Mutations of a nanobody at its interface with an acyl dehydratase

The surface covered by the nanobody comprised a β-strand, a nearby helix and flanking loops of the target, an acyl dehydratase from Sphingomonadales (possibly one domain of the protein). All structures and binding effects described here were computed, and none was measured.

Target sequence: MDDILYFEDIEIGDSFAFGPLTVSREETIAFATEFDAQPFHLSDEAAATTHFATLSASGWHTTALFMKMFVTEMQKNPGRQAASLGAIGVDELRWLRPLRPDDTLRGTSEVIDKKASQSRPEMGIVRSKVTILNQDDQPVLTMIPIAMWRTRPV

Starting nanobody: QVQLQESGGGLVQAGESLRLSCAASGGTEVLNLLGWFRQAPGKEREFVASINGGNGKTYAMDFVKGRFTISRDNSKNTLYLQMNSLKPEDTAVYYCAANSMFFRPLLESSYLYWGQGTQVTVSS

Modelled complex:
């Protein structure tokens, strides 16, 4: 049996768990320095005068950590990505809670919708609800990636 | 690396019950695919039941439906198989298996981690 996951093999309710991953202070500052150098992402002192209160990671860093955890876990399942055509976007991205240095993240993805493409019968669209949780099981991020998947060759 | 260990097997009379347990240890990942397989002497290993860790939905083969119940205890990271009304044809080595990805739960290839098995013997 071949392990390639084609569009037809994906069912609503299919799910994927990934992580854990712990984020260091050094990683938090390094990402923000390069990509989101707002003061409250760079030091506790700067954050203290804001509603963040202490150093927090960029929301974009949390979003990138989703991909890191997802890809790391997917690589344990060879062939699963062979029919993936990548994502075309993300719906409803929300940064629900600050991510702090030394927080441990984990995530889940659940397929909530699938739709065959009328104009491109060689592919379909899958929408999945992603939730990223901290060590206290509190949501830090939610979003709905929109992924393209190849249909099974005839 | 995740390691799975079954327990609760043994010798029972037809009509009796057993509860199998599977403890996960040695890894840190959440397991969204959890299942039981069995292998009778001289036969291929076959799917028995699974649970989707993301939504709690369960799947079971017709030959055990109504008799076997799969469940999990998230607080103990333990998977269970409650086996009621056991028959001699249920005699097999029972394996727990898991993966972080829930898809195609009937296929052995969907499971990355496997226990070493526990013997269940049902005498008439």
């Amino acid at each position: 049996m071949d392990d390639i996951l084609y569009f037809e093999d994906i069912e609503i309710g299919d799910s994927f768990a990934f992580g854990p991953l712990t984020v260091s202070r050094e990683e938090t500052i390094a990402f923000a320095t390069e990509f989101d150098a707002q003061p409250f992402h760079l030091s506790d002192e700067a954050a203290a005068t804001t509603h963040f209160a202490t150093l927090s990671a960029s929301g974009w860093h949390t979003t990138a950590l989703f991909m890191k955890m997802f890809v790391t876990e997917m690589q344990k399942n060879p062939g699963r990505q062979a029919a993936s055509l990548g994502a075309i976007g993300v719906d409803e991205l929300r940064w629900l809670r600050p991510l702090r240095p030394d927080d441990t993240l984990r995530g889940t993805s659940e397929v909530i919708d699938k739709k065959a493409s009328q104009s491109r019968p060689e592919m379909g669209i899958v929408r999945s609800k992603v939730t990223i949780l901290n060590q206290d099981d509190q949501p830090v991020l939610t979003m709905i990636p929109i992924a393209m998947w190849r249909t099974r060759p005839v | 690396q995740v390691q799975l260990q079954e327990s609760g097997g043994g010798l029972v009379q037809a009509g009796e019950s057993l509860r199998l347990s599977c403890a996960a240890s040695g890894g840190t990942e959440v397991l969204n695919l959890l299942g039981w397989f069995r292998q009778a002497p001289g036969k291929e290993r076959e799917f028995v039941a699974s649970i989707n860790g993301g939504n709690g939905k369960t799947y079971a083969m017709d030959f055990v439906k109504g008799r076997f119940t799969i469940s999990r205890d998230n607080s103990k990271n333990t998977l269970y198989l409650q086996m009621n009304s056991l028959k001699p044809e249920d005699t097999a080595v029972y394996y727990c298996a898991a993966n972080s990805m829930f898809f195609r739960p009937l296929l052995e290839s969907s499971y990355l981690y496997w226990g070493q098995g526990t013997q269940v013997t049902v005498s008439s």

Numbering is sequential along each chain and follows no antibody scheme. Mutations are always in the binder, and the residues listed as their contacts are the target's. Each mutant was built from and compared with the incumbent, the best design up to that point.

Mutant 1. F102L and R104G altered CDR3, where F102 lay against target S15, pairing with its backbone, and R104 formed a salt bridge with D9. The mutant was predicted to bind far worse and was discarded. It could not be placed reliably on the target. Glycine cannot form the salt bridge and loosens a loop, either of which may have contributed.

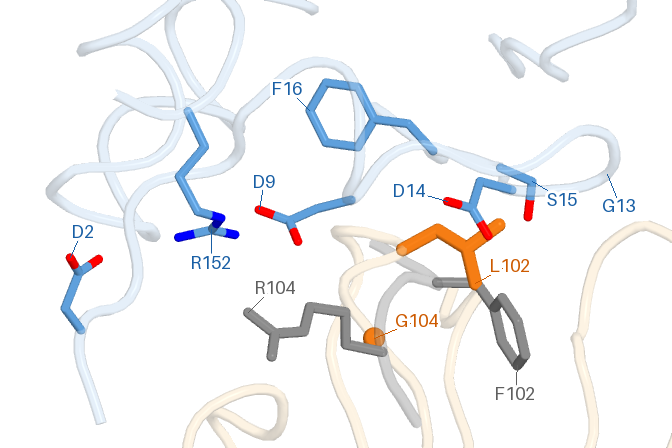
F102L and R104G laid onto the earlier pose near target D9, S15 and R152, with old side chains gray, new ones orange and target residues blue. These views use one predicted model apiece and draw its polar contacts as dashes; only those that persist from model to model count as bonds in the text.

Mutant 2. M101F and F103Y changed CDR3 residues that rested, respectively, among target F16, M74, N77 and R80 and against R80. The predicted effect was strongly negative, and the starting design was retained. No dependable pose emerged. A rigid ring may not fit where flexible methionine did, although the tyrosine could also have been responsible.

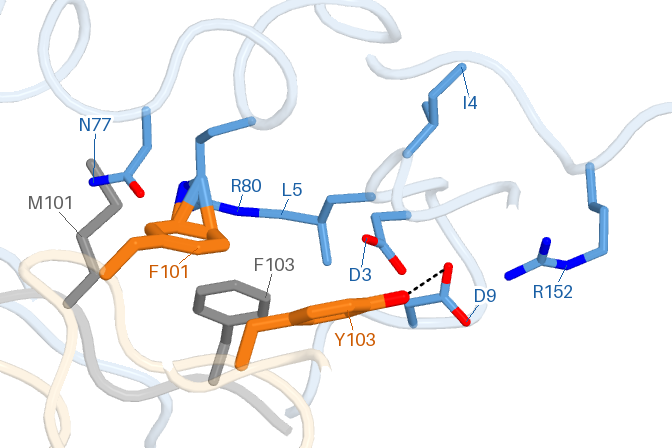
M101F and F103Y with target L5, N77 and R80.

Mutant 3. E29Q was paired with R104K. In CDR1, E29 bridged to target K76 but lay near the like-charged E73; R104 bridged to D9 but lay near R152. The pair was predicted to strengthen binding, and this mutant became the incumbent. Q29 settled against E73, while K104 kept the D9 salt bridge. Relief of charge repulsion may have outweighed the lost K76 bridge, but the mutations were not separated.

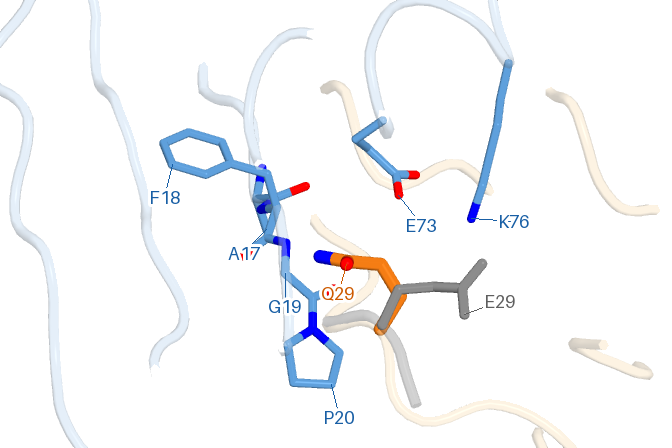
E29Q with target E73 and K76.

Mutant 4. F102Q and F103R replaced rings that now touched target D14 (F102) and L5 and R80 (F103). The mutant was expected to be a much weaker binder and was dropped. R103 bridged to D3, but position 102 no longer paired with the S15 backbone, and CDR1 lost contact with A17 and P20. The new polar contacts apparently did not compensate for this shift.

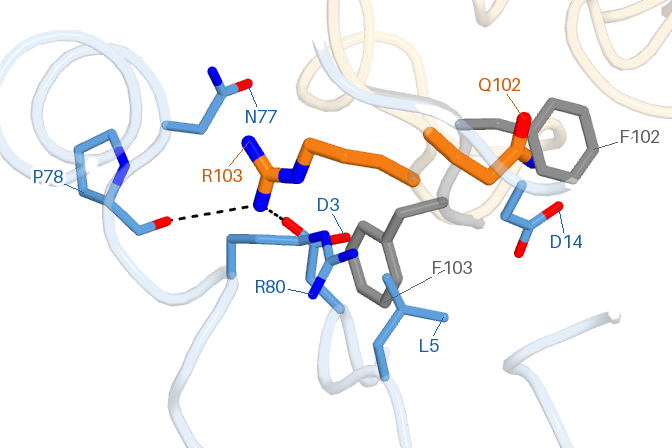
F102Q and F103R near target D3, D14 and R80, with the old binder laid onto the new pose.

Mutant 5. N32T changed a CDR1 hydrogen-bond partner of target S15, and F102Y added a hydroxyl to the ring beside D14. The combination was predicted to be roughly neutral and was not adopted. T32 only grazed the strand, whereas Y102 lay against D14 and S15 and preserved the backbone pairing. The hydrogen bond from binder N32 therefore seemed dispensable, unless tyrosine offset its loss.

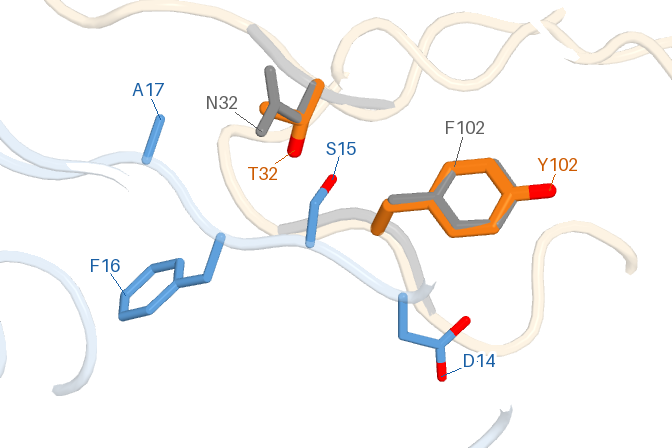
N32T and F102Y with target D14, S15, F16 and A17.

Mutant 6. M101F was combined with F103L, at positions contacting target F16, M74 and R80 (M101) and L5 and R80 (F103). Binding was predicted to weaken greatly, leaving mutant 3 as the incumbent. The pose was again too uncertain to interpret. The recurrence cast suspicion on phenylalanine at 101, though position 103 had also changed each time.

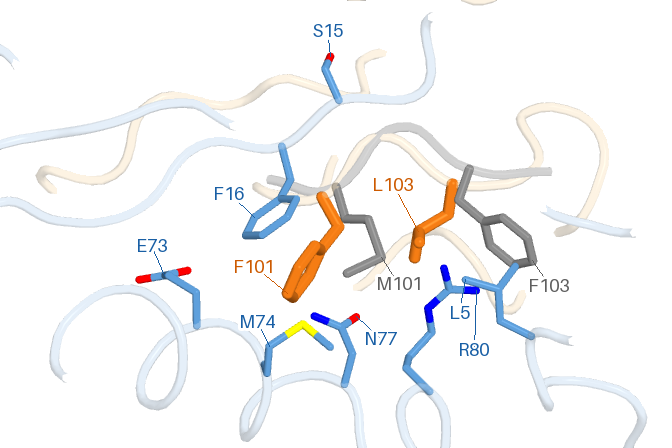
M101F and F103L with target L5, F16, M74 and R80.

Mutant 7. G54L added a side chain in CDR2, where glycine scarcely reached target S15, and F102T replaced the ring beside D14. This mutant was predicted to bind far better and became the incumbent. L54 covered S15, T108 and E110. T102 kept the backbone pairing and added hydrogen bonds to D14 and the S15 backbone, while binder N55 gained one to the G13 backbone. Added burial and a small hydroxyl side chain suited to the strand edge could each explain the gain.

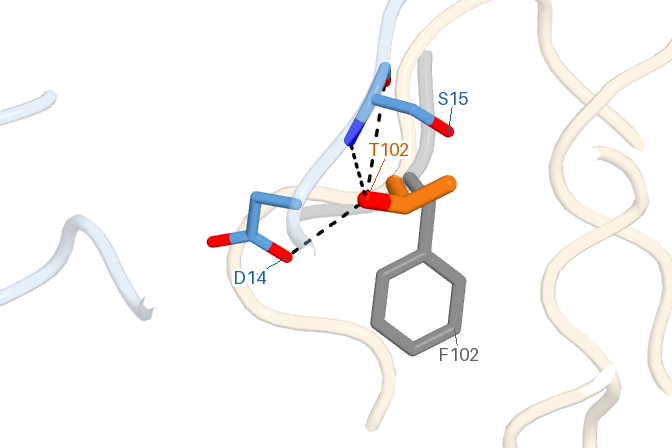
F102T with target D14 and S15.

Mutant 8. F103D and S110A altered CDR3, where F103 now lay against target L5, I10 and D14 and S110 hydrogen-bonded to R80. The pair was predicted to be highly deleterious and was rejected. D103 bridged to R80 but lost I10 and D14, and A110 made little contact. A carboxylate was probably a poor substitute for a ring in this partly hydrophobic, partly acidic patch.

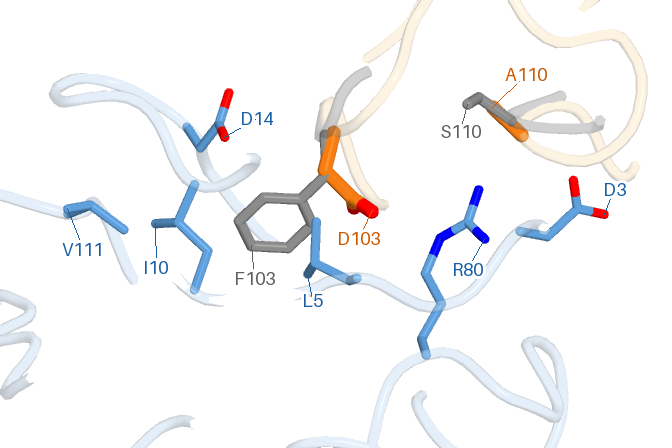
F103D and S110A with target L5, I10, D14 and R80.

Mutant 9. N52S shortened a CDR2 residue hydrogen-bonded to the target G13 backbone and S15, and T102V removed the hydroxyl beside D14 and S15. A much weaker binder was expected, so neither was kept. S52 hardly reached the target, V102 retained only the backbone pairing, and binder F103 moved off I10 and D14. Because valine resembles threonine in shape, lost hydrogen bonding at either position was a plausible cause.

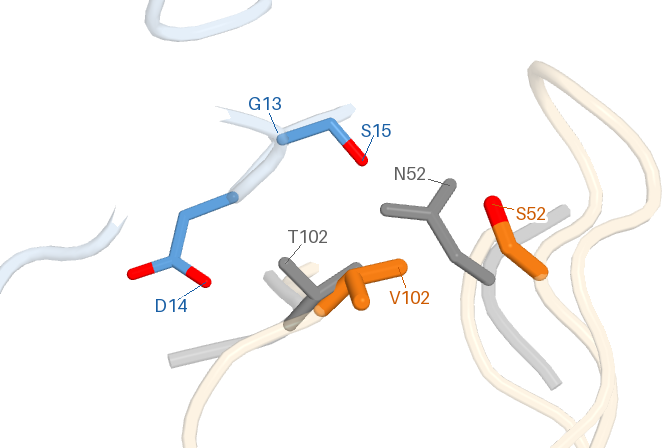
N52S and T102V with target G13, D14 and S15.

Mutant 10. Q29K and S110R introduced positive charges where Q29 now touched target R106 and S110 hydrogen-bonded to R80. Predicted binding was essentially unchanged, and the incumbent stood. K29 bridged to D137 and R110 bonded to the D3 backbone, but each sat near a target arginine. Attraction and repulsion may have cancelled.

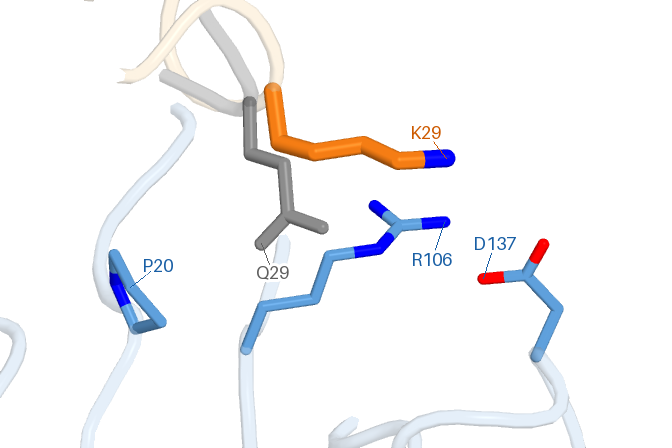
Q29K with target R106 and D137.

Mutant 11. N52P and L112P placed prolines at the CDR2 contact with target G13 and S15 and the CDR3 contact with K76 and N77. The predicted effect was strongly negative, and the mutant was set aside. Neither proline held a stable contact, and binder N55 and N99 lost hydrogen bonds to target G13 and N77, respectively. Proline cannot donate hydrogen bonds and may also have distorted the loops.

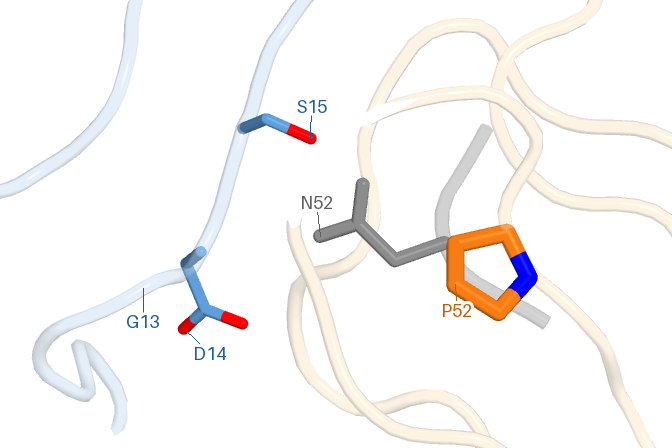
N52P with target G13, D14 and S15.

Mutant 12. Q29K, beside target R106, was next paired with S110A, at the hydrogen bond to R80. These mutations were predicted to be about neutral and were not carried forward. K29 stayed against R106 without bridging to D137, and A110 only brushed R80. The serine's hydrogen bond thus appeared to matter little, pointing to F103D as the likelier liability in mutant 8.

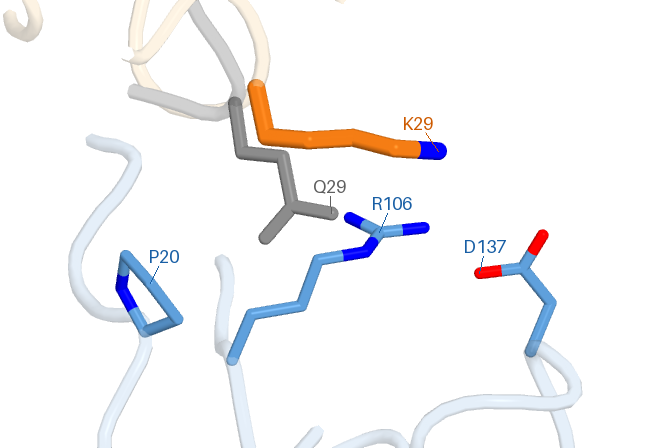
Q29K with target P20, R106 and D137.

Mutant 13. Q29P changed the residue beside target R106, and T102F restored the original ring in place of the threonine bonded to D14 and S15. The mutant was predicted to bind much worse and was discarded. P29 lay against F18 and E73. F102 kept the backbone pairing but lacked the side-chain hydrogen bonds, and binder F103 left L5 and I10. This supported a role for threonine, although proline may also have disturbed CDR1.

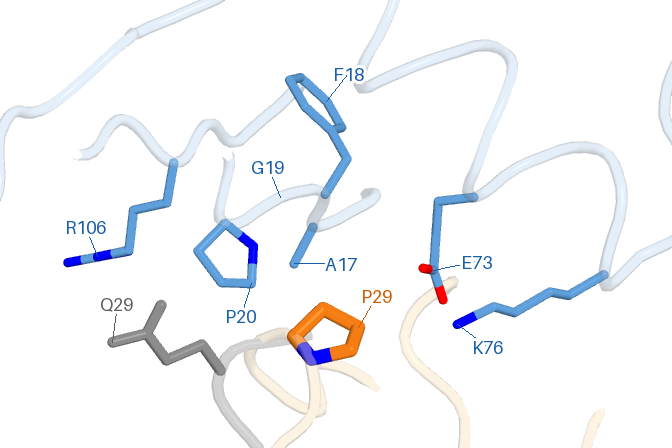
Q29P with target F18, E73 and R106.

Mutant 14. K57V in CDR2 and Y113P in CDR3 changed residues in marginal contact with target I12 and with E73 and K76, respectively. They were predicted to weaken binding and were not kept. Neither new residue engaged the target, and binder L112 lost K76 and N77. Proline may have acted indirectly by displacing its neighbor.

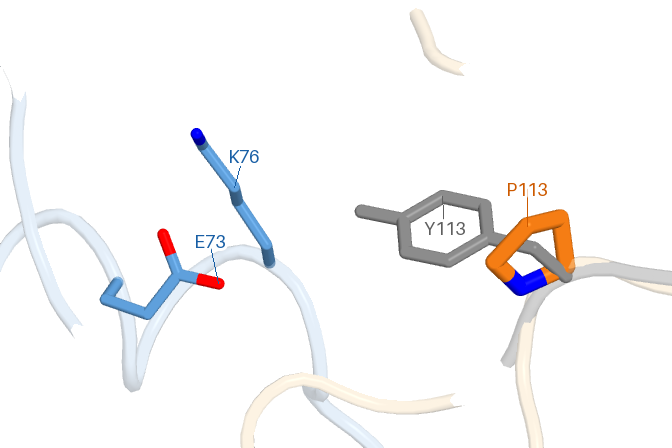
Y113P with target E73 and K76.

Mutant 15. N55D altered a CDR2 residue hydrogen-bonded to the target G13 backbone and E110, while L107H changed a CDR3 residue without a lasting contact. The pair was predicted to be deleterious, and the incumbent remained. D55 lost its hydrogen bonds and faced the like charge of target E110, a likely penalty. H107 touched M1, and binder K104 lost its bridge to D9.

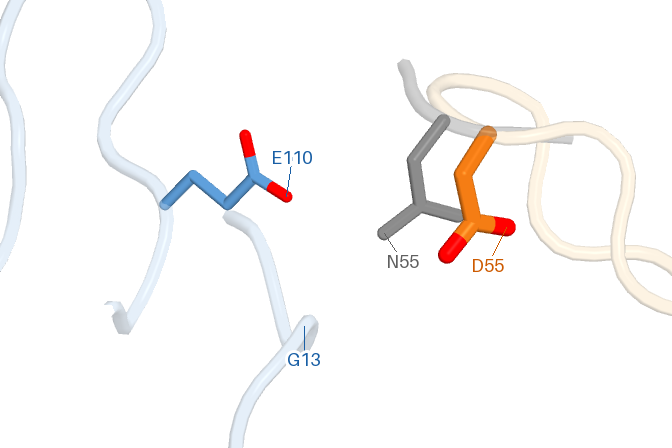
N55D with target G13 and E110.

Mutant 16. N52Y and S100K enlarged the residue bonded to target G13 and S15 and the CDR3 residue that paired with the A17 backbone and hydrogen-bonded to E73. The mutant was expected to be a weaker binder and was dropped. K100 kept the pairing and bridged to E73. Y52 bonded to D14 instead of its former partners, and binder L54 and N55 lost S15 and G13, respectively, suggesting that the ring unsettled CDR2.

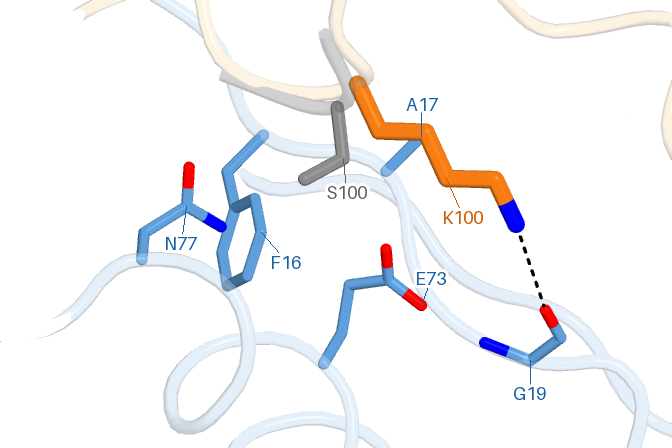
S100K with target A17, G19 and E73.

Mutant 17. L54I and S110N were conservative changes to residues contacting target S15, T108 and E110 (L54) and R80 (binder S110). The predicted effect was negative, and neither was adopted. Binder N110 still bonded to R80, but I54 no longer reached target E110. Since position 110 had tolerated other changes, isoleucine's different branching was the likelier cause.

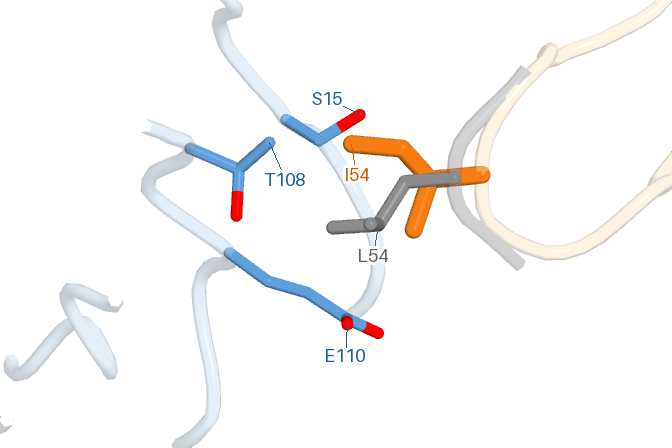
L54I with target S15, T108 and E110.

Mutant 18. M101N and T102N replaced the residue nestled among target F16, M74, N77 and R80 and its neighbor bonded to D14 and S15. Binding was predicted to weaken sharply, so the incumbent was retained. N101 bonded to R80 but lost M74 and N77, while N102 kept the D14 bond and backbone pairing but lost the additional S15 contacts. A short polar side chain probably filled the methionine site poorly.

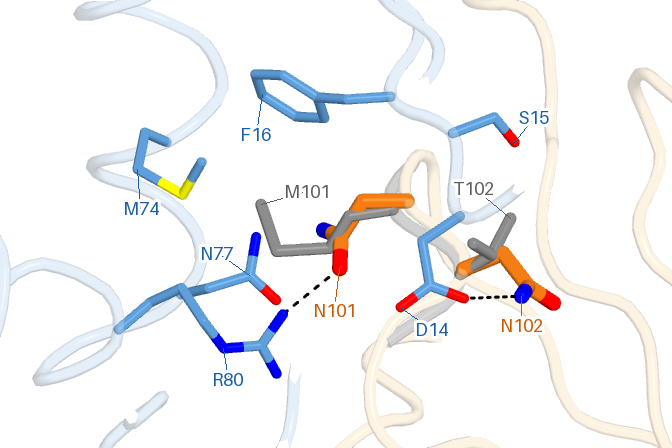
M101N and T102N with target D14, S15, F16, M74 and R80.

The best design overall was mutant 7, carrying E29Q, G54L, F102T and R104K. It was predicted to bind far better than the starting nanobody, with a confidently modelled interface.

Final nanobody: QVQLQESGGGLVQAGESLRLSCAASGGTQVLNLLGWFRQAPGKEREFVASINGLNGKTYAMDFVKGRFTISRDNSKNTLYLQMNSLKPEDTAVYYCAANSMTFKPLLESSYLYWGQGTQVTVSS

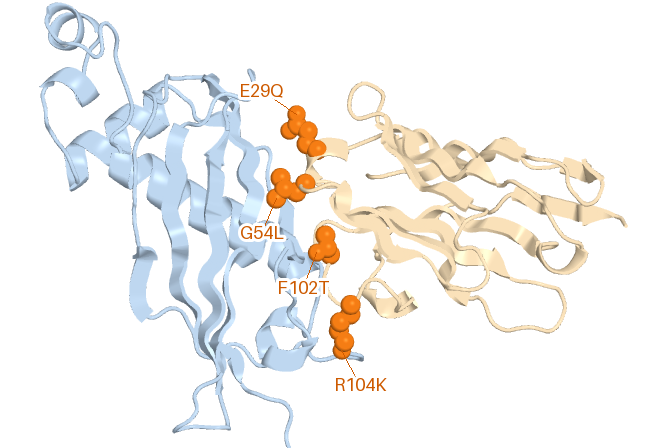
The final complex, with the target pale blue, the binder pale orange and side chains differing from the start as orange spheres.

The predictions favored a binder anchored along target strand G13–A17, with binder positions 100 and 102 pairing with the backbones of A17 and S15. Because mutations came in pairs, individual preferences remained inferences. In CDR3, the favored arrangement was a flexible hydrophobic methionine at 101 against target F16 and M74, threonine at 102 bonding to D14 and S15, phenylalanine at 103 against L5 and I10, and a positive charge at 104 facing D9. In CDR2, it was neutral asparagines at 52 and 55, hydrogen-bonding to the strand, and leucine at 54 spanning target S15, T108 and E110. Binder positions 29 and 110 were more permissive.

The predictions disfavored aromatic or short polar residues at 101, charges at 103, an acid facing target E110, replacement of binder N52, and the prolines tested in the binding loops. New salt bridges did not rescue mutants that lost strand hydrogen bonds or hydrophobic contacts.